Side-chain swaps in a minibinder for a cyanobacterial nucleotidyltransferase

The target is a nucleotidyltransferase from Cyanobacteriota.

Target sequence: MKIDELLHEKREKILQIAQKHGAYNVRIFDLGVQDKPQLDEEVDFLVNLEPERSLLDQGGLLMELRDLLGCEVYVFTEAGLQEDYRDRVLKEAIPV

Starting binder: SPAEEREKLKKFLLLNKLTNLIAVMTYKLKKFLGEDDPEIAERIAQEIRDGGEEALEVIAKLYKMKLTEEDRALIEEYKKLHDEIIEEVKRNQ

Co-folded model of the target and the binder:
């Protein structure tokens, strides 16, 4: 199954898992700079976390999304983006 | 230059992915140890951030008592990303 089709099929569950961990505004992005992107299936999520949420929520969210999707997943937060790269990530991000 | 910009973006992504794996390792250690104390969780995360590869060895020692294949895969993934950052630094020297 192609990753785009998998994300579409699992969209509701992705959003439910995100909400469980206090994540909202769930997006994906691809900056196109990996050396061998065609060999690895990977989904990079960009989210906002509610103010009371912590590193534990980010780690738990990543693990549940990996279990759901069966591929490499990373979870980035807007607050955690370095200023120099924030605009580039936000420009490339697409809602789930 | 475009090539320099690309390398900076690669480094940015690699560093943030390492932070992601630190978050996962902290979460798993908290659950493994049964600790709900946020102060302990933060100290574990700080040790991983500050120690890099050495902190990973401490985590692996703690995990040896009940390591799963998933735990071993996570440690391997961290080492791969760390090695990638080291190669990126060498490439820019």
């Amino acid at each position: 199954m192609k990753i785009d089709e998998l994300l579409h099929e699992k969209r509701e569950k992705i959003l439910q898992i995100a909400q469980k961990h206090g994540a909202y505004n769930v997006r994906i992005f691809d900056l196109g700079v990996q050396d061998k992107p065609q060999l690895d299936e990977e989904v990079d999520f960009l989210v906002n976390l509610e103010p009371e949420r912590s590193l534990l929520d980010q780690g738990g969210l990543l693990m549940e999304l990996r279990d759901l999707l069966g591929c490499e997943v990373y979870v980035f937060t807007e607050a955690g983006l370095q200023e120099d790269y924030r605009d580039r990530v936000l420009k490339e991000a697409i809602p789930v | 230059s475009p090539a320099e910009e690309r390398e900076k973006l690669k480094k940015f992504l690699l560093l943030n992915k390492l932070t992601n794996l630190i978050a996962v390792m902290t979460y798993k250690l908290k659950k493994f140890l049964g600790e709900d104390d946020p102060e302990i969780a933060e100290r574990i995360a700080q040790e991983i951030r500050d120690g890099g590869e050495e902190a990973l060895e401490v985590i692996a020692k703690l995990y040896k008592m009940k390591l799963t294949e998933e735990d071993r895969a996570l440690i391997e993934e961290y080492k791969k990303l760390h090695d990638e950052i080291i190669e990126e630094v060498k490439r820019n020297q």

Every structure and binding outcome described here comes from computation, and none has been measured.

The first trial puts arginine in place of Lys8, threonine in place of Asn16 and phenylalanine in place of Asn20, all on binder helix 1. Lys8 lies against target Tyr85 and Asn16 against target Phe76, while Asn20 touches target Leu62, Tyr74 and Val75 and hydrogen-bonds to the Val75 backbone. Predicted affinity decreases sharply, and the variant finds no reliable placement. Phenylalanine cannot make that hydrogen bond, a plausible cause, though any of the swaps could contribute. The starting binder remains the template, the best design so far.

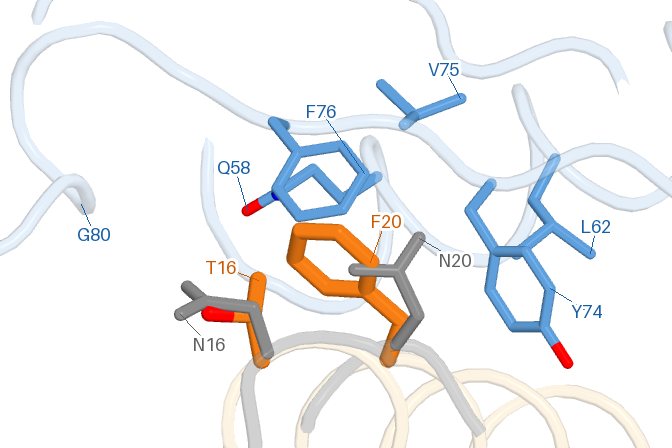
Phenylalanine in place of Asn20 and threonine in place of Asn16 near target Tyr74, Val75 and Phe76, with old side chains gray, new ones orange and target residues blue. Each close-up shows one of several predicted models, with close polar atoms joined by dashes; the description keeps to bonds found in a majority of the models.

Next come phenylalanine in place of Lys8, arginine in place of Lys17 and aspartate in place of Tyr27. Lys8 touches target Tyr85, Lys17 meets target Tyr74 and forms a salt bridge with Glu42, and Tyr27, farther along helix 1, covers target Leu56, Gly59 and Gly60. The variant comes out far behind in the prediction, with no trustworthy pose. Aspartate's charge may suit that nonpolar patch poorly, but its effect is not isolated.

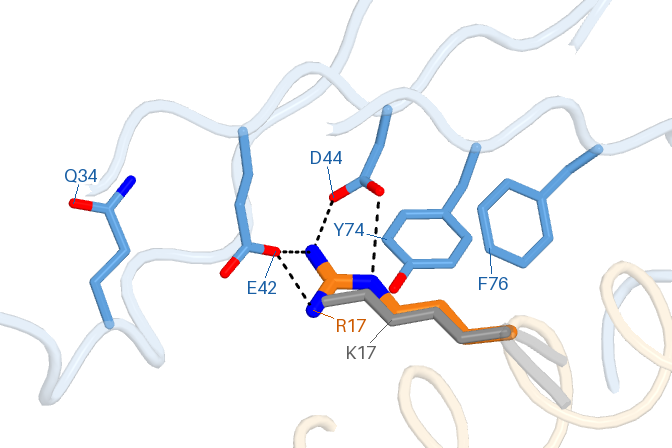
Arginine in place of Lys17, near target Glu42, Asp44 and Tyr74.

The third trial has isoleucine in place of Lys17, glutamine in place of Asn20 and phenylalanine in place of Thr26. The first two carry the target contacts just described, and Thr26 grazes target Leu56. By the model, binding is much less likely, and the docking is uncertain. Isoleucine cannot form a salt bridge, and glutamine's longer reach could misplace the hydrogen-bonding amide.

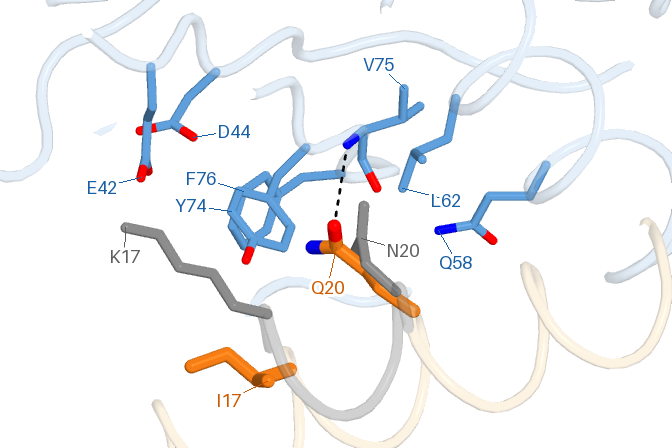
Glutamine in place of Asn20 and isoleucine in place of Lys17, near target Glu42, Tyr74 and Val75.

The fourth trial uses histidine in place of Lys30, which rests on target Leu56 late in helix 1. The modelled interface improves greatly, and this becomes the template. His30 also rests on Leu56. Elsewhere, binder Phe12 gains target Phe76, while binder Arg6 and Lys10 leave target Val33 and Arg6 loses its hydrogen bond to the Gly32 backbone. A compact, mostly uncharged ring may suit leucine better than lysine does, though the contacts hardly explain so large a gain.

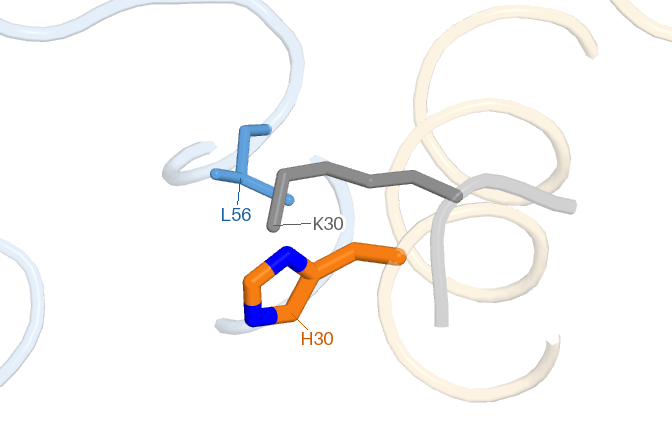
Histidine in place of Lys30, beside target Leu56.

Trial five brings aspartate in place of Glu5, isoleucine in place of Leu9 and histidine in place of Asn16. Glu5 brushes target Tyr85, Leu9 sits against target Val33 and Tyr85, and Asn16 meets target Phe76. The result is a large decrease in predicted affinity. Asp5 has no lasting contact, Ile9 adds target Leu31 and Arg88, and His16 adds a hydrogen bond to the target's Gly80 backbone. However, binder Phe12 loses target Leu31 and Phe76, so the new contacts may come at the expense of a better-seated ring.

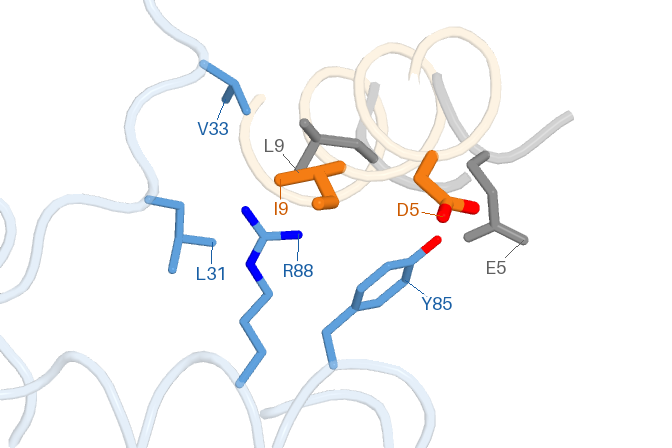
Isoleucine in place of Leu9 and aspartate in place of Glu5, near target Val33, Tyr85 and Arg88.

On helix 3, the next swap is arginine in place of Glu77, which paired with target Arg66 in the starting design but has no steady partner in the template. The prediction is essentially unchanged, and the template stays. Arg77 finds no partner either, which probably explains why reversing the charge matters so little.

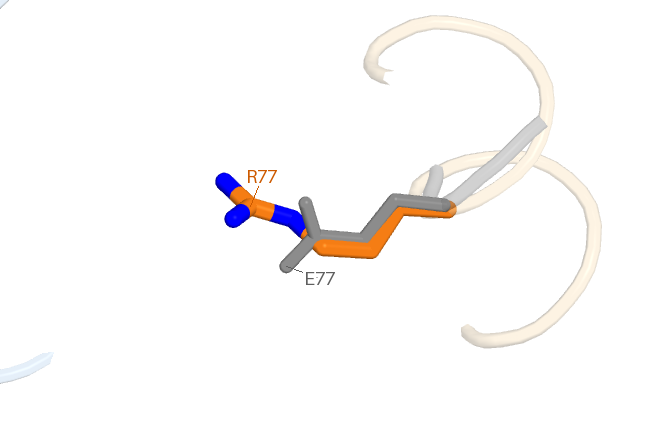
Arginine in place of Glu77, with no target residue close enough to be drawn.

Trial seven combines glutamine in place of Asn16, tyrosine in place of Ile22 and phenylalanine in place of Tyr78. Asn16 lies on target Phe76, while Ile22 on helix 1 and Tyr78 on helix 3 only skim target Leu55. The variant comes out about level in the prediction and is not kept. Gln16 retains Phe76, Tyr22 still skims Leu55, and Phe78 loses touch, so little seems to change at the interface.

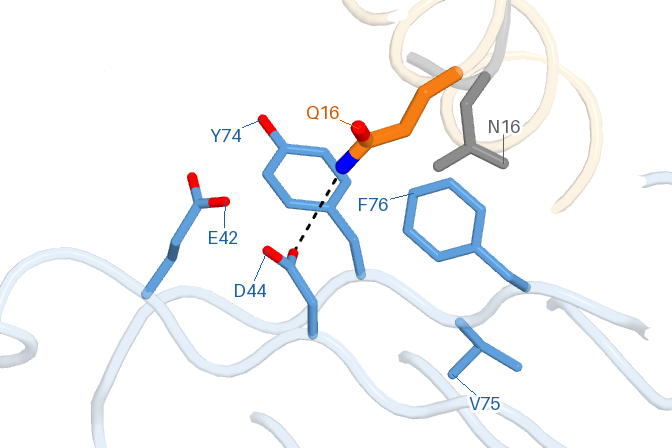
Glutamine in place of Asn16, near target Tyr74, Val75 and Phe76.

Trial eight tests phenylalanine in place of Lys17, whose contact in this template is target Tyr74. The modelled interface deteriorates badly, leaving no dependable pose. Arginine, isoleucine and now phenylalanine have all appeared here in poor variants, suggesting that the site favors lysine's particular combination of a slender chain and a charged tip.

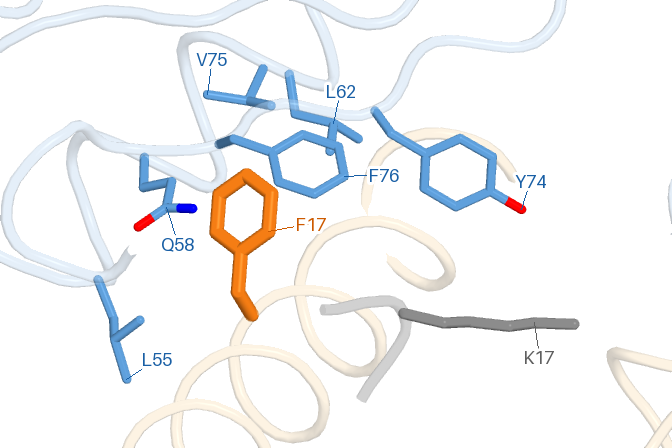
Phenylalanine in place of Lys17, with the variant laid onto the earlier design's pose near target Tyr74 and Phe76.

The ninth trial has isoleucine in place of Thr26, glutamate in place of Lys61 and lysine in place of Tyr78. Thr26 now rests on target Leu56, Lys61 on helix 2 has no stable target contact, and Tyr78 grazes target Leu55. Predicted affinity increases, and all three swaps enter the template. Ile26 reaches both Leu55 and Leu56, while Glu61 and Lys78 make no steady contact. Extra hydrophobic packing is the likeliest reason, although no variant separates the three.

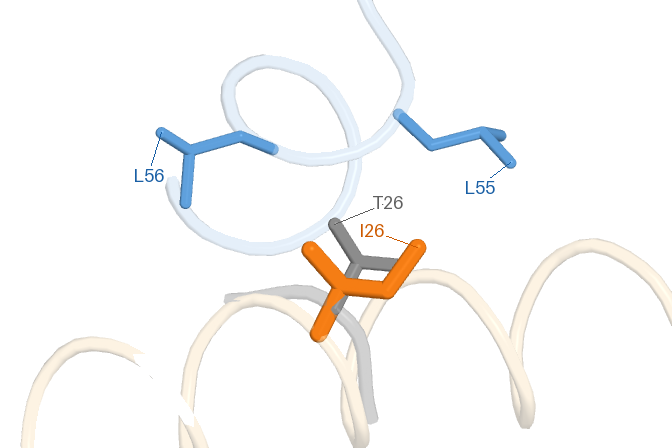
Isoleucine in place of Thr26, beside target Leu55 and Leu56.

Trial ten puts glutamine in place of Glu5, valine in place of Leu9 and tryptophan in place of Val24. Glu5 brushes target Tyr85, Leu9 contacts target Val33 and Tyr85 and hydrogen-bonds to the latter through its backbone, and Val24, in mid-helix, nestles against target Leu62 and Met63. This design is much less likely to bind, by the model. Gln5 brushes target Arg88, Val9 adds target Leu31 but loses the hydrogen bond, and Trp24 only skims its neighbors. Tryptophan may be too large to settle against the target helix.

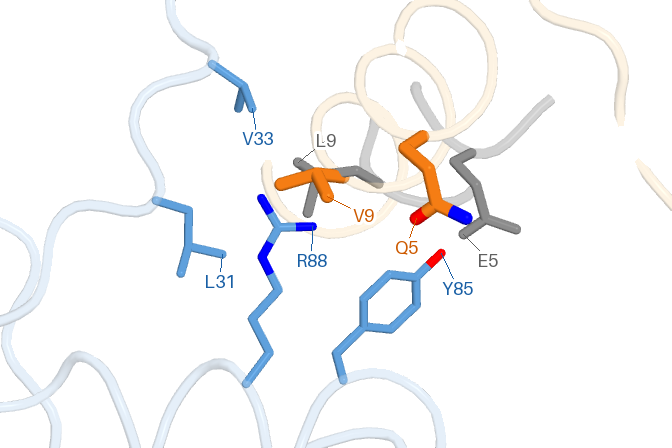
Valine in place of Leu9 and glutamine in place of Glu5, near target Leu31, Val33, Tyr85 and Arg88.

Next is methionine in place of Thr19, a helix 1 residue in light contact with target Leu55 and Gln58. It falls far behind the template in the prediction. Met19 holds no steady contact, but losing such light touches does not account for the size of the drop.

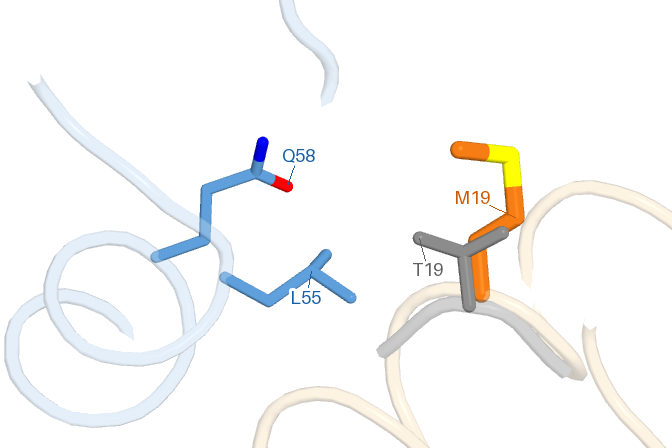
Methionine in place of Thr19, near target Leu55 and Gln58.

Trial twelve uses methionine in place of Leu81, on binder helix 3 and just within reach of target Leu55. Predicted affinity holds roughly steady, and the template is retained. Met81 meets Leu55 more fully, but this peripheral contact apparently adds little.

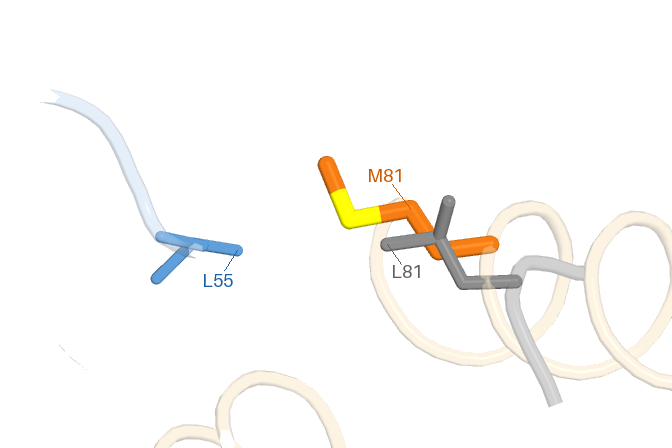
Methionine in place of Leu81, beside target Leu55.

Trial thirteen brings tryptophan in place of Lys8, leucine in place of Lys17 and valine in place of Ala23. Lys8 grazes target Tyr85, Lys17 lies along target Tyr74, and Ala23 fits against target Leu55 and Gln58. The modelled interface deteriorates severely, with no credible placement. Losing Lys17 could be enough, and a branched side chain at 23 may add crowding.

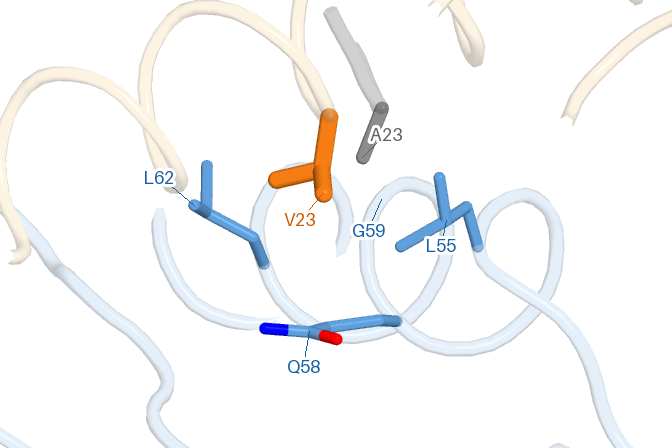
Valine in place of Ala23, near target Leu55, Gln58, Gly59 and Leu62.

Phenylalanine in place of Asn20 now appears alone. The asparagine touches target Leu62 and Tyr74 and hydrogen-bonds to the Val75 backbone. Predicted affinity decreases steeply, and no convincing pose emerges. Together with the earlier glutamine variant, this suggests that the target strand needs a short polar partner of just the right reach.

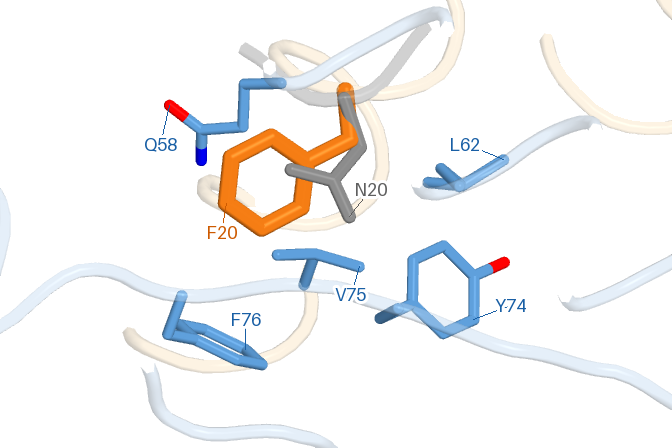
Phenylalanine in place of Asn20, near target Leu62, Tyr74 and Val75.

Trial fifteen combines leucine in place of Lys8, phenylalanine in place of Tyr27 and leucine in place of Lys28. Lys8 brushes target Tyr85, Tyr27 spans target Leu56, Gly59, Gly60 and Met63, and Lys28 leans on Met63. The model rates binding much less likely. Leu8 and Phe27 keep the old contacts, and Leu28 only grazes Met63. These modest changes leave the decline largely unexplained.

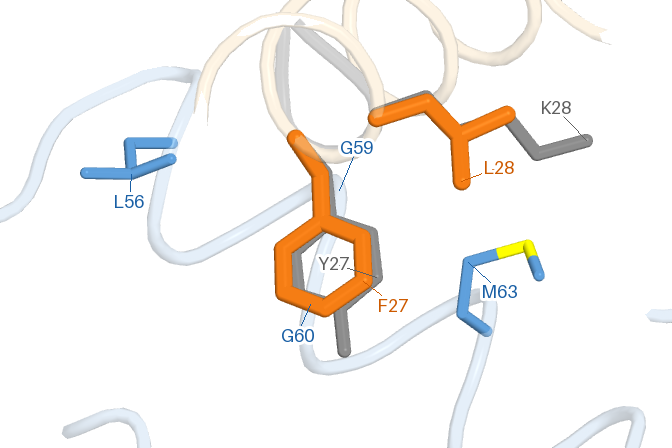
Phenylalanine in place of Tyr27 and leucine in place of Lys28, near target Leu56, Gly59, Gly60 and Met63.

Then come aspartate in place of Glu5, methionine in place of Leu9 and glutamate in place of Leu15. Glu5 skims target Tyr85, Leu9 holds target Val33 and Tyr85, and Leu15 skims target Gln82. The variant comes out far behind in the prediction. Asp5 loses contact, Glu15 hydrogen-bonds to Gln82, and Met9 adds target Leu31 and Arg88 but lacks the backbone hydrogen bond to Tyr85. This end of the helix may have shifted unfavorably, though no single swap can be blamed.

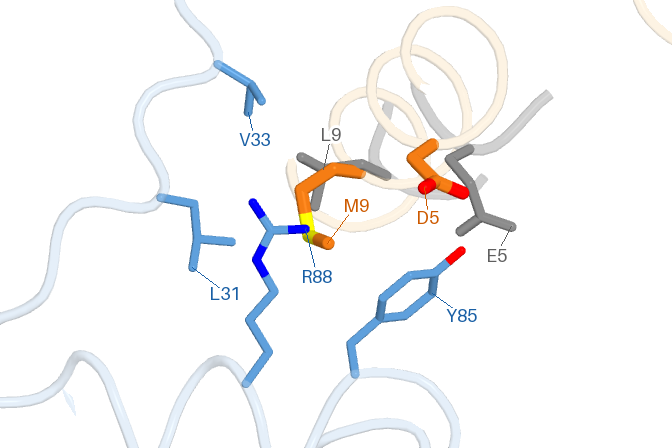
Methionine in place of Leu9 and aspartate in place of Glu5, near target Val33, Tyr85 and Arg88.

Trial seventeen has valine in place of Tyr27, the ring covering target Leu56, Gly59, Gly60 and Met63. The modelled interface is about as good as before, and the template stands. Val27 keeps all but Gly60, while binder Ala23 loses target Gln58. Nonpolar coverage here apparently does not require a ring.

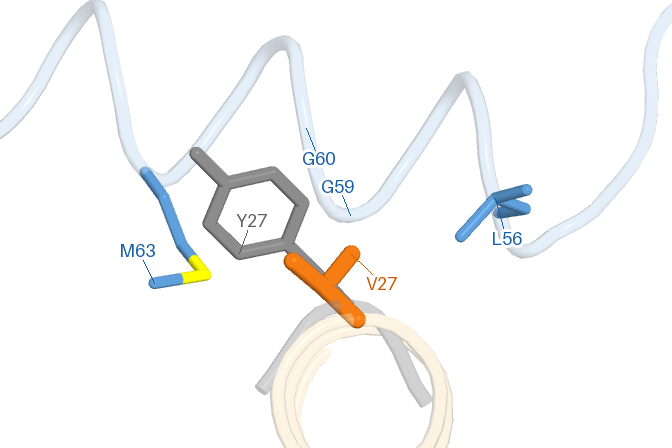
Valine in place of Tyr27, near target Leu56, Gly59, Gly60 and Met63.

Trial eighteen puts tryptophan in place of Ala23, which sits against target Leu55 and Gln58. Predicted affinity decreases greatly. Trp23 touches the same pair, but binder Tyr27 loses target Leu56. The added bulk probably pushes the helices out of their close fit, as valine may also have done.

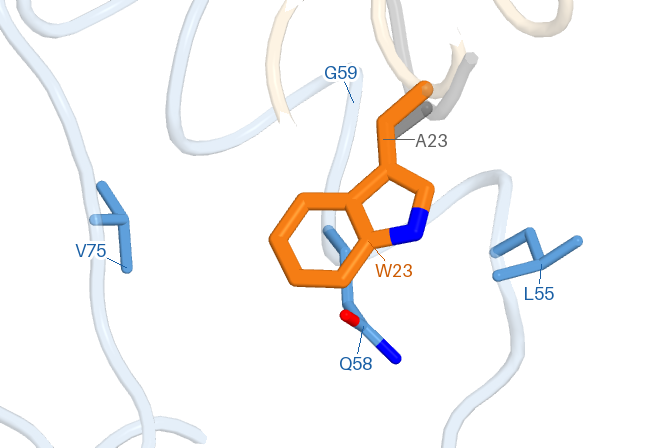
Tryptophan in place of Ala23, near target Leu55, Gln58, Gly59 and Val75.

The best design overall is the template from trial nine, carrying His30, Ile26, Glu61 and Lys78. It comes out far ahead of the starting binder in the prediction, with a confidently modelled interface.

Final binder: SPAEEREKLKKFLLLNKLTNLIAVMIYKLHKFLGEDDPEIAERIAQEIRDGGEEALEVIAELYKMKLTEEDRALIEEKKKLHDEIIEEVKRNQ

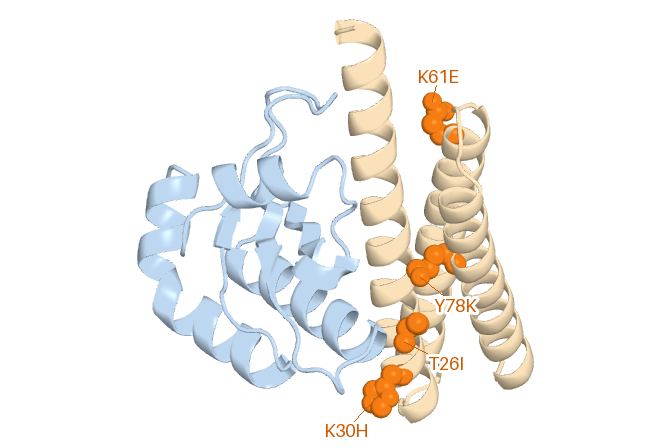
The whole final complex, with the target pale blue, the binder pale orange and side chains that differ from the start as orange spheres.

The predictions favor a binder that lays one long helix across this target. Near its start, binder Leu9 meets target Val33 and Tyr85, and Phe12 fills a largely hydrophobic patch formed by target Leu31, Phe76, Leu81, Tyr85 and Val89. In the middle, the model prefers polar side chains: binder Asn16 and Asn20 hydrogen-bond to the target's Val75 backbone, and Lys17 lies along target Tyr74. Farther on, it favors small residues at binder positions 23 and 24, nonpolar coverage at 26 and 27, and histidine at 30, facing the target helix from Leu55 to Met63.

The predictions argue against phenylalanine at 17 or 20, methionine at 19 and tryptophan at 23, each tested alone. Replacing Leu9 or enlarging Val24 also looks risky, though the evidence comes only from combined swaps. Extra contacts are a poor guide by themselves, since several variants gain them while predicted binding weakens.